The binder, a nanobody, covers a patch of chlorophyllide reductase from Hyphomicrobiales that is built from helices and a neighbouring loop, with nonpolar side chains flanked by charged ones. Every structure and binding effect described here is a computational prediction, not a measurement.

Target sequence (possibly one domain of the enzyme): MPFFHRKTALAIVGAAATLMQPFAATALPSTAKGQISVGQVMEMIEKADSSPTARQTLVAYVAGVGEAAGVMVDTIGNGGSRIVSCKNAFRLDTGSVRAALKTGAPRQSTWSETPATPLIVADMVKRAGCRIKN

Starting nanobody: EVQLVESGGGLVQAGGSLRLSCVASGIFVRTVEMAWYRQPPGNERDWVATIFGAVTLTADSVKGRFTVSRDNAKNTLYLQMNSLEPEDTATYYCWDNDNKIWGQGTLVTVSS

A model of the two together, with the target as the first chain:
Amino acid sequence: MPFFHRKTALAIVGAAATLMQPFAATALPSTAKGQISVGQVMEMIEKADSSPTARQTLVAYVAGVGEAAGVMVDTIGNGGSRIVSCKNAFRLDTGSVRAALKTGAPRQSTWSETPATPLIVADMVKRAGCRIKN
Amino acid sequence: EVQLVESGGGLVQAGGSLRLSCVASGIFVRTVEMAWYRQPPGNERDWVATIFGAVTLTADSVKGRFTVSRDNAKNTLYLQMNSLEPEDTATYYCWDNDNKIWGQGTLVTVSS
């Protein structure tokens, strides 16, 4: 029985690695100060159709932003030195979020450095018709 | 027991409109994350839209044409579908994301 001394290089490990890499959400980076960037939110919006993880992350982020803003308005209006009054409830949708981000950061080259949340909140507050009362 | 019952499906010509309803019992639609999914013939279920609190999210494939809403007094979730295309042909399902419950589905057929 002839046996060959050749060691067959096992390239199978490399091929298996190229077939199924786990998609760590390679989210575009947060800002240098650790804030959620326009790039990250836009990527979640773009992936929401096909990625349950991106979709669930987007829902949680957008709902959290709206709820936190509402809590702050209620807190200021009840016990602060200023009263904020809004004509409408806060509402966020994919269209309004995308539009606010594109208006506030029109060049995609700036998205990794531009904080998303201030742009979304400013747009939401404006659409709700908020004003400061004396 | 949570139950979701869809209705409003049917046959419609391309360019037409339909409104789907999902009547819920055992939950209040106001307090849960609700969604619409659709299953084209021979394919997997695809996400269409989500509503939770004051937030609505809509899939890019139907953006500008479909609108999710709810009527809390009727405990009903809606999907308004406009500018329908043959590619929108599917069984549409209501989904309670909190309790992981599907409705029975309602068939929408869009003819050329």

Numbering is sequential along each chain, not an antibody scheme. The nanobody's CDR2 lies against the target's helical Leu58, Val59, Val62 and Ala63 and forms backbone hydrogen bonds with its Leu92 and Thr94. Framework residues reach the target's Ala48, Asp49, Arg55 and Arg98. All replacements are in the nanobody, and each variant is built from and compared with the working design, the best so far.

## Ala54Gln and Ala59Tyr

True or false: the Ala54Gln, Ala59Tyr variant and the working design are predicted to bind about equally? False; the variant fares far worse, with no reliable pose. In CDR2, Ala54 shares a backbone hydrogen bond with the target's Leu92, and Ala59 grazes its Asp49. Either larger side chain might crowd the interface.

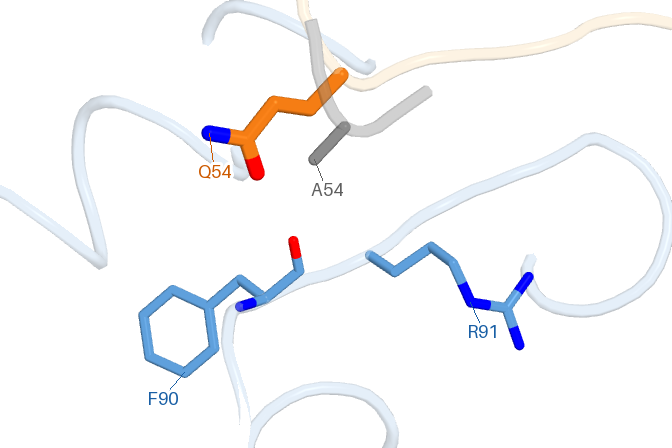
Ala54Gln beside the target's Phe90 and Arg91, with the old side chain gray, the new one orange and target residues blue. Each close-up shows one of several predicted models, with close polar atoms joined by dashes; some don't hold up in repeat predictions, and the text doesn't count them.

## Glu33Phe and Leu57Val

Which way do Glu33Phe and Leu57Val shift predicted affinity? Sharply downward, and no dependable complex emerges. Glu33, in CDR1, only brushes the target's Val59, whereas Leu57, in CDR2, rests on its Leu58 and Val59. A shorter valine may not reach them, though Phe33 could share the blame.

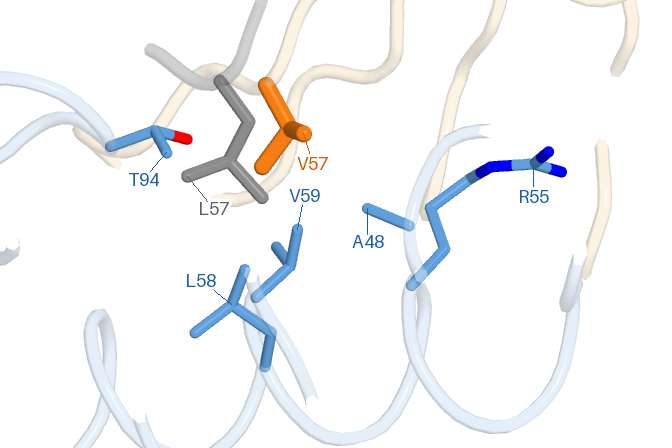
Leu57Val with the target's Ala48, Arg55, Leu58, Val59 and Thr94.

## Leu57Pro

Leu57Pro: keep or toss? Toss; modelled binding is far worse and the pose uncertain. Proline probably sacrifices leucine's packing on the target helix, and it may distort the hydrogen-bonding backbone on either side.

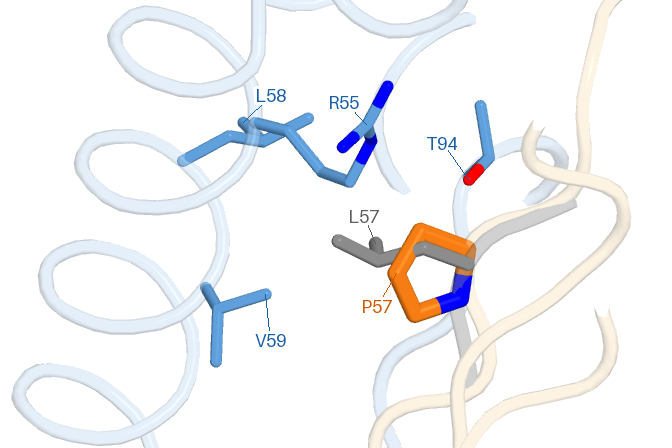
Leu57Pro, laid onto the earlier design's pose, with the target's Arg55, Leu58, Val59 and Thr94.

## Ala54Gln

Is the Ala54Gln variant a poorer binder than the working design? No, it is predicted to be about equivalent, and it is not adopted. Gln54 keeps the backbone bond to the target's Leu92 and adds a hydrogen bond to its Arg91, perhaps worth little where water competes. This points to Tyr59 as the likelier trouble in the earlier pair.

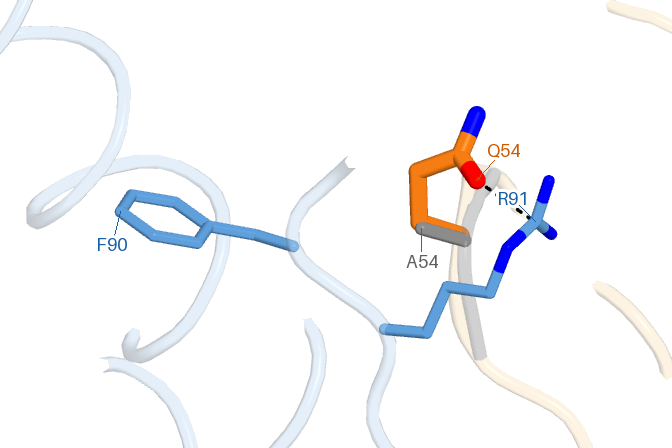
Ala54Gln near the target's Phe90 and Arg91.

## Glu33Leu and Leu57Phe

True or false: Glu33Leu with Leu57Phe leaves predicted binding about equal? False; it is far worse, without a trustworthy pose. An aromatic ring may fit poorly where leucine meets the target's Leu58 and Val59, but the loss of Glu33 again clouds the cause.

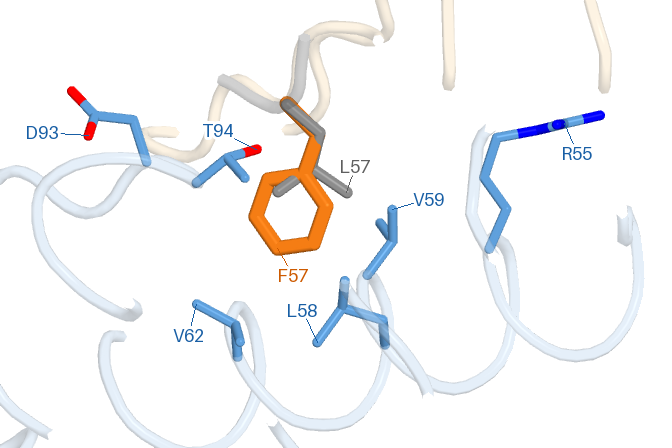
Leu57Phe with the target's Arg55, Leu58, Val59, Val62, Asp93 and Thr94.

## Thr58Lys and Ala59Gly

In which direction do Thr58Lys and Ala59Gly move affinity? Steeply downward in the prediction, which settles on no clear pose. The binder's Thr58 hydrogen-bonds through backbone to the target's Thr94, and Ala59 skims its Asp49. A long, charged lysine or a flexible glycine could unsettle this end of CDR2.

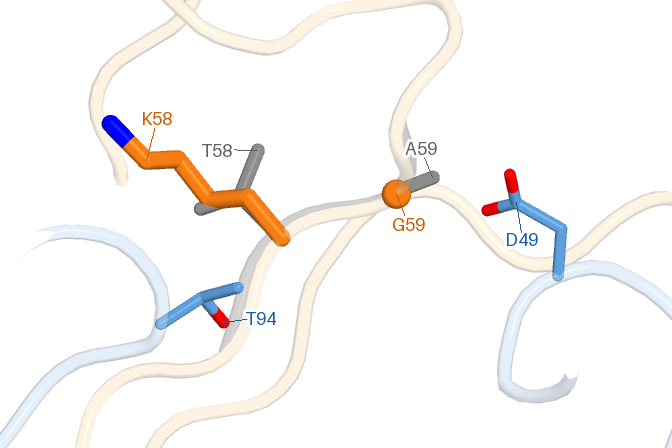
Thr58Lys and Ala59Gly with the target's Asp49 and Thr94.

## Ala59Pro

Ala59Pro: keep or toss? Either would do, as predicted binding hardly moves; alanine stays. Proline presses more fully on the target's Asp49, and the binder's Asp60 no longer lies close to that like charge. Both look helpful, so the contacts do not explain the tie.

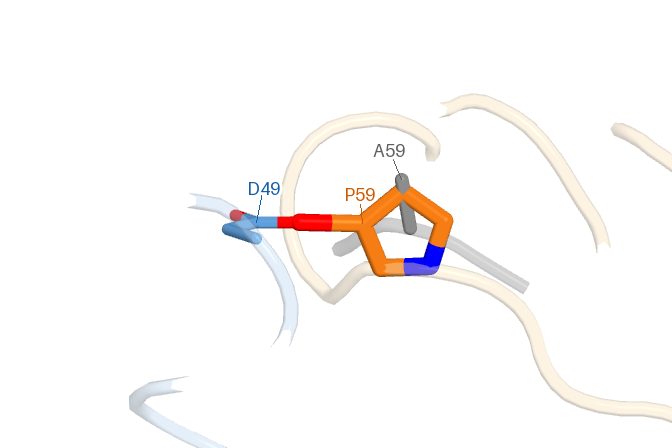
Ala59Pro beside the target's Asp49.

## Thr56Met

Does Thr56Met make a poorer binder? No, a better one by prediction, and it becomes the working design. Like threonine, Met56 in CDR2 makes backbone bonds with the target's Leu92 and Thr94, but it also lies against its Arg91. The long, nonpolar side chain plausibly gains by covering the hydrocarbon stem of that arginine.

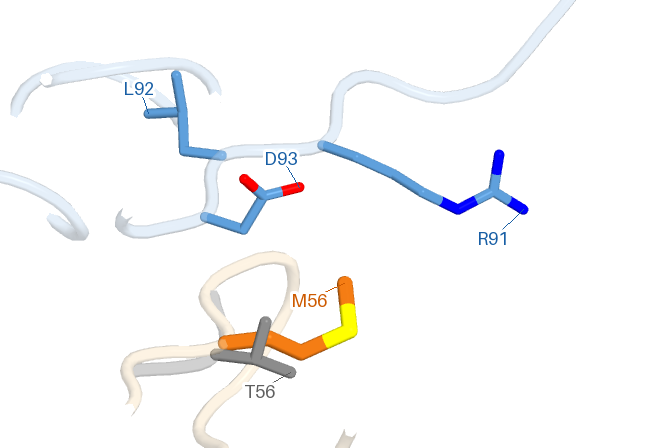
Thr56Met with the target's Arg91, Leu92 and Asp93.

## Ala54Gly and Ala59Val

True or false: the Ala54Gly, Ala59Val variant is expected to match the working design? False; predicted binding is far worse, and no credible pose is found. Glycine may loosen the backbone that pairs with the target's Leu92, or branched valine may sit badly by its Asp49.

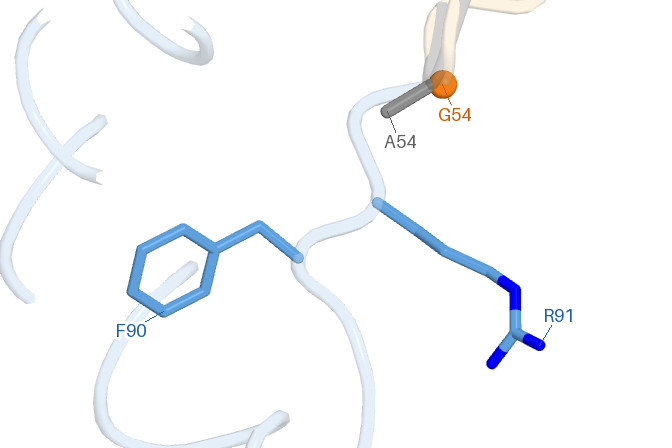
Ala54Gly, laid onto the earlier design's pose, with the target's Phe90 and Arg91.

## Ala54Pro and Leu57Ala

Where do Ala54Pro and Leu57Ala send predicted affinity? Far downward, leaving the placement unresolved. Proline constrains a backbone that bonds to the target's Leu92, while alanine removes most of the side chain that covers its Leu58 and Val59. Either might suffice.

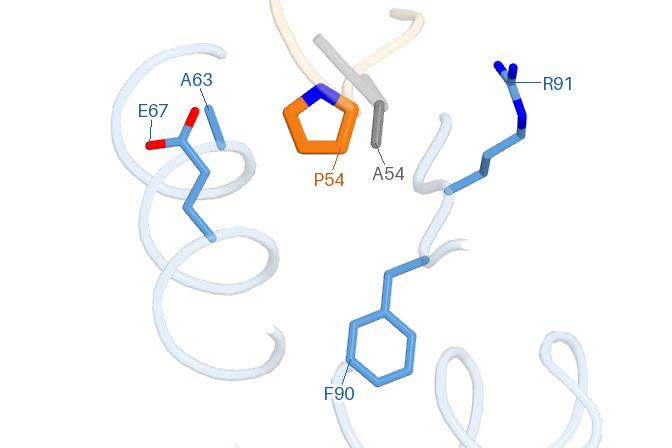
Ala54Pro with the target's Ala63, Glu67, Phe90 and Arg91.

## Val55Gly

Val55Gly: keep or toss? Toss; predicted binding worsens. Val55, in CDR2, nestles against the target's Val62 and Ala63, whereas glycine only grazes these, Val59 and Leu92. The binder's Phe52 shifts from Ala63 to Val59, its Leu57 picks up the target's Arg55, and its Ser61 loses a backbone bond to Asp49. Having no side chain here probably leaves a gap and loosens the loop.

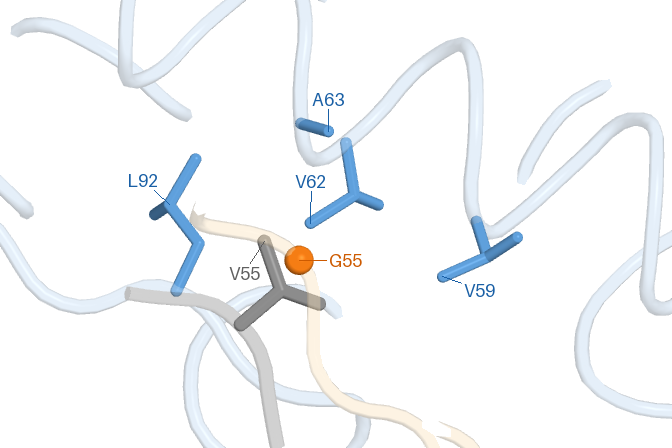
Val55Gly with the target's Val59, Val62, Ala63 and Leu92.

## Phe52Leu and Ala54Val

Is the Phe52Leu, Ala54Val variant a poorer binder? No, it is predicted to bind better, and both replacements are carried forward. Leu52, in CDR2, retains phenylalanine's contact with the target's Ala63. Val54 keeps the backbone bond to the target's Leu92 and adds nonpolar packing on its Phe90. That packing may help, but neither replacement is tested alone.

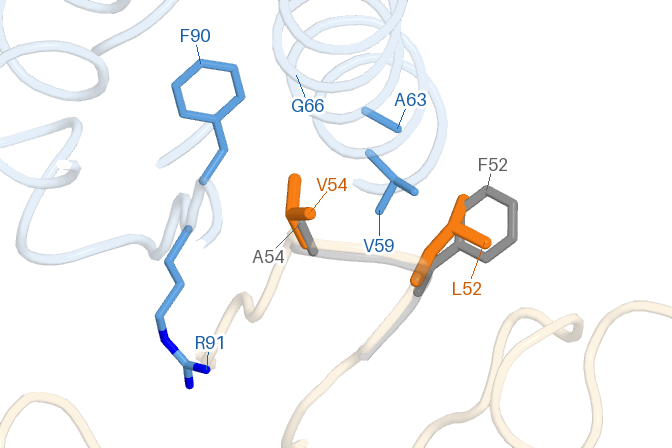
Phe52Leu and Ala54Val with the target's Val59, Ala63, Gly66, Phe90 and Arg91.

## Val55Ala

True or false: Val55Ala leaves predicted binding about equal? False; it improves, and alanine joins the working design. Ala55 still touches the target's Val62 and Ala63, while the binder's Leu52 now reaches Val59 and its Leu57 reaches Val62. A methyl group may preserve the packing that glycine loses while letting its neighbours settle closer, although glycine was tried in an earlier background.

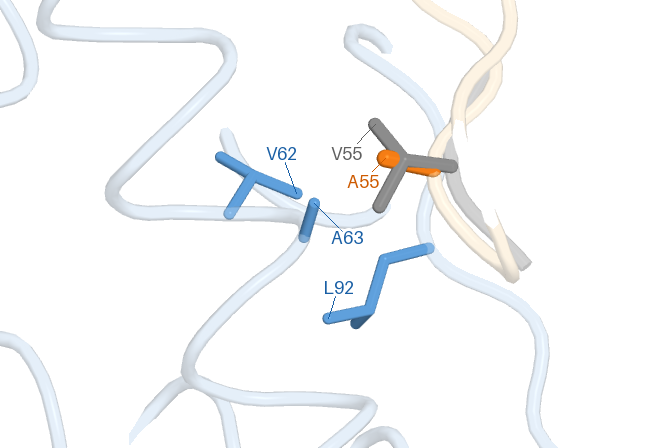
Val55Ala with the target's Val62, Ala63 and Leu92.

## Leu52Ile

Which way does Leu52Ile shift affinity? Neither way; it is predicted to stay about the same, and leucine remains. Isoleucine only skims the target's Val59 and Ala63, where leucine packs, suggesting that this position tolerates some slack.

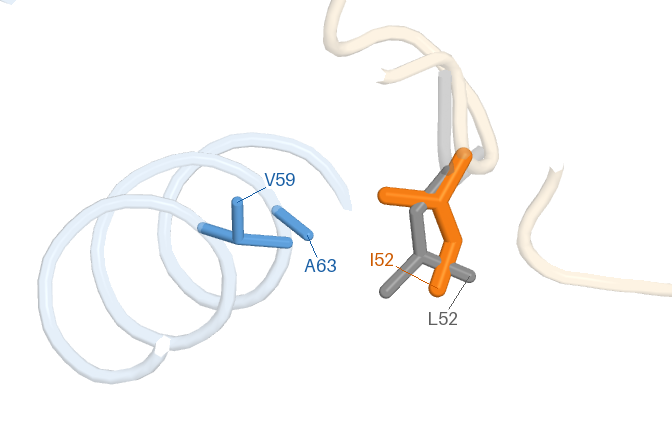
Leu52Ile with the target's Val59 and Ala63.

## Glu33Gln and Met56Leu

Glu33Gln with Met56Leu: keep or toss? Either; computed binding is essentially unchanged, so the working design stands. Gln33 trades a faint touch on the target's Val59 for a hydrogen bond to its Gln56. Leu56 keeps methionine's contacts with the target's Arg91 and Leu92, adds packing on Asp93 and shows a backbone bond to Thr94. Leucine seems a fair substitute, though the two effects could offset each other.

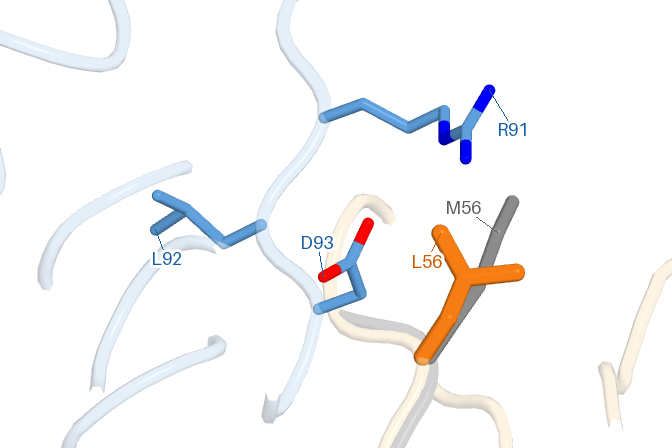
Met56Leu with the target's Arg91, Leu92 and Asp93.

## What the target wants

The best design carries Phe52Leu, Ala54Val, Val55Ala and Thr56Met. It is predicted to bind far better than the starting nanobody, with a confidently modelled interface.

Final sequence: EVQLVESGGGLVQAGGSLRLSCVASGIFVRTVEMAWYRQPPGNERDWVATILGVAMLTADSVKGRFTVSRDNAKNTLYLQMNSLEPEDTATYYCWDNDNKIWGQGTLVTVSS

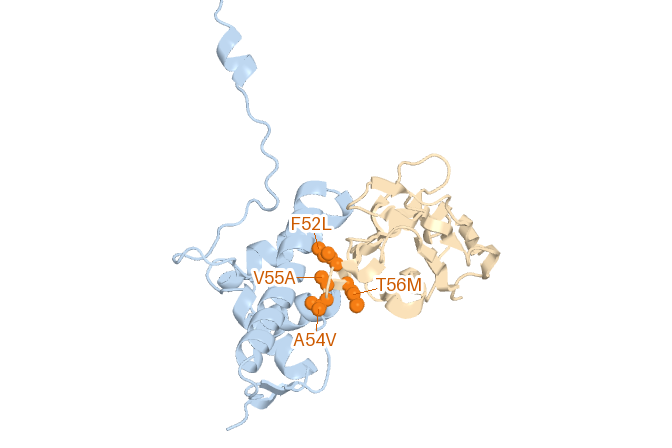
The whole final complex, with the target pale blue, the binder pale orange and side chains that differ from the start as orange spheres.

The predictions favor a largely nonpolar CDR2 with intact backbone bonds to the target's Leu92 and Thr94. Facing the helix at Leu58, Val59, Val62 and Ala63, they favor leucine or isoleucine at binder position 52, a small alanine at 55 and leucine at 57. Facing the loop, valine at 54 covers the target's Phe90, and methionine, or possibly leucine, at 56 covers its Arg91. The framework's contributions go untested: Trp47 rests on the target's Ala48 and Arg55, Asp60 and Ser61 hydrogen-bond to its Asp49, and Asp60 forms a salt bridge with its Arg98.

The predictions argue against glycine at 55 and against replacing Leu57, since every variant that does so fares far worse, though only proline is tried alone. Glycine or proline at 54, lysine at 58, and tyrosine, valine or glycine at 59 are suspect, but appear only in pairs. Variants adding a glutamine hydrogen bond bring no predicted gain; the improvements all accompany closer nonpolar packing.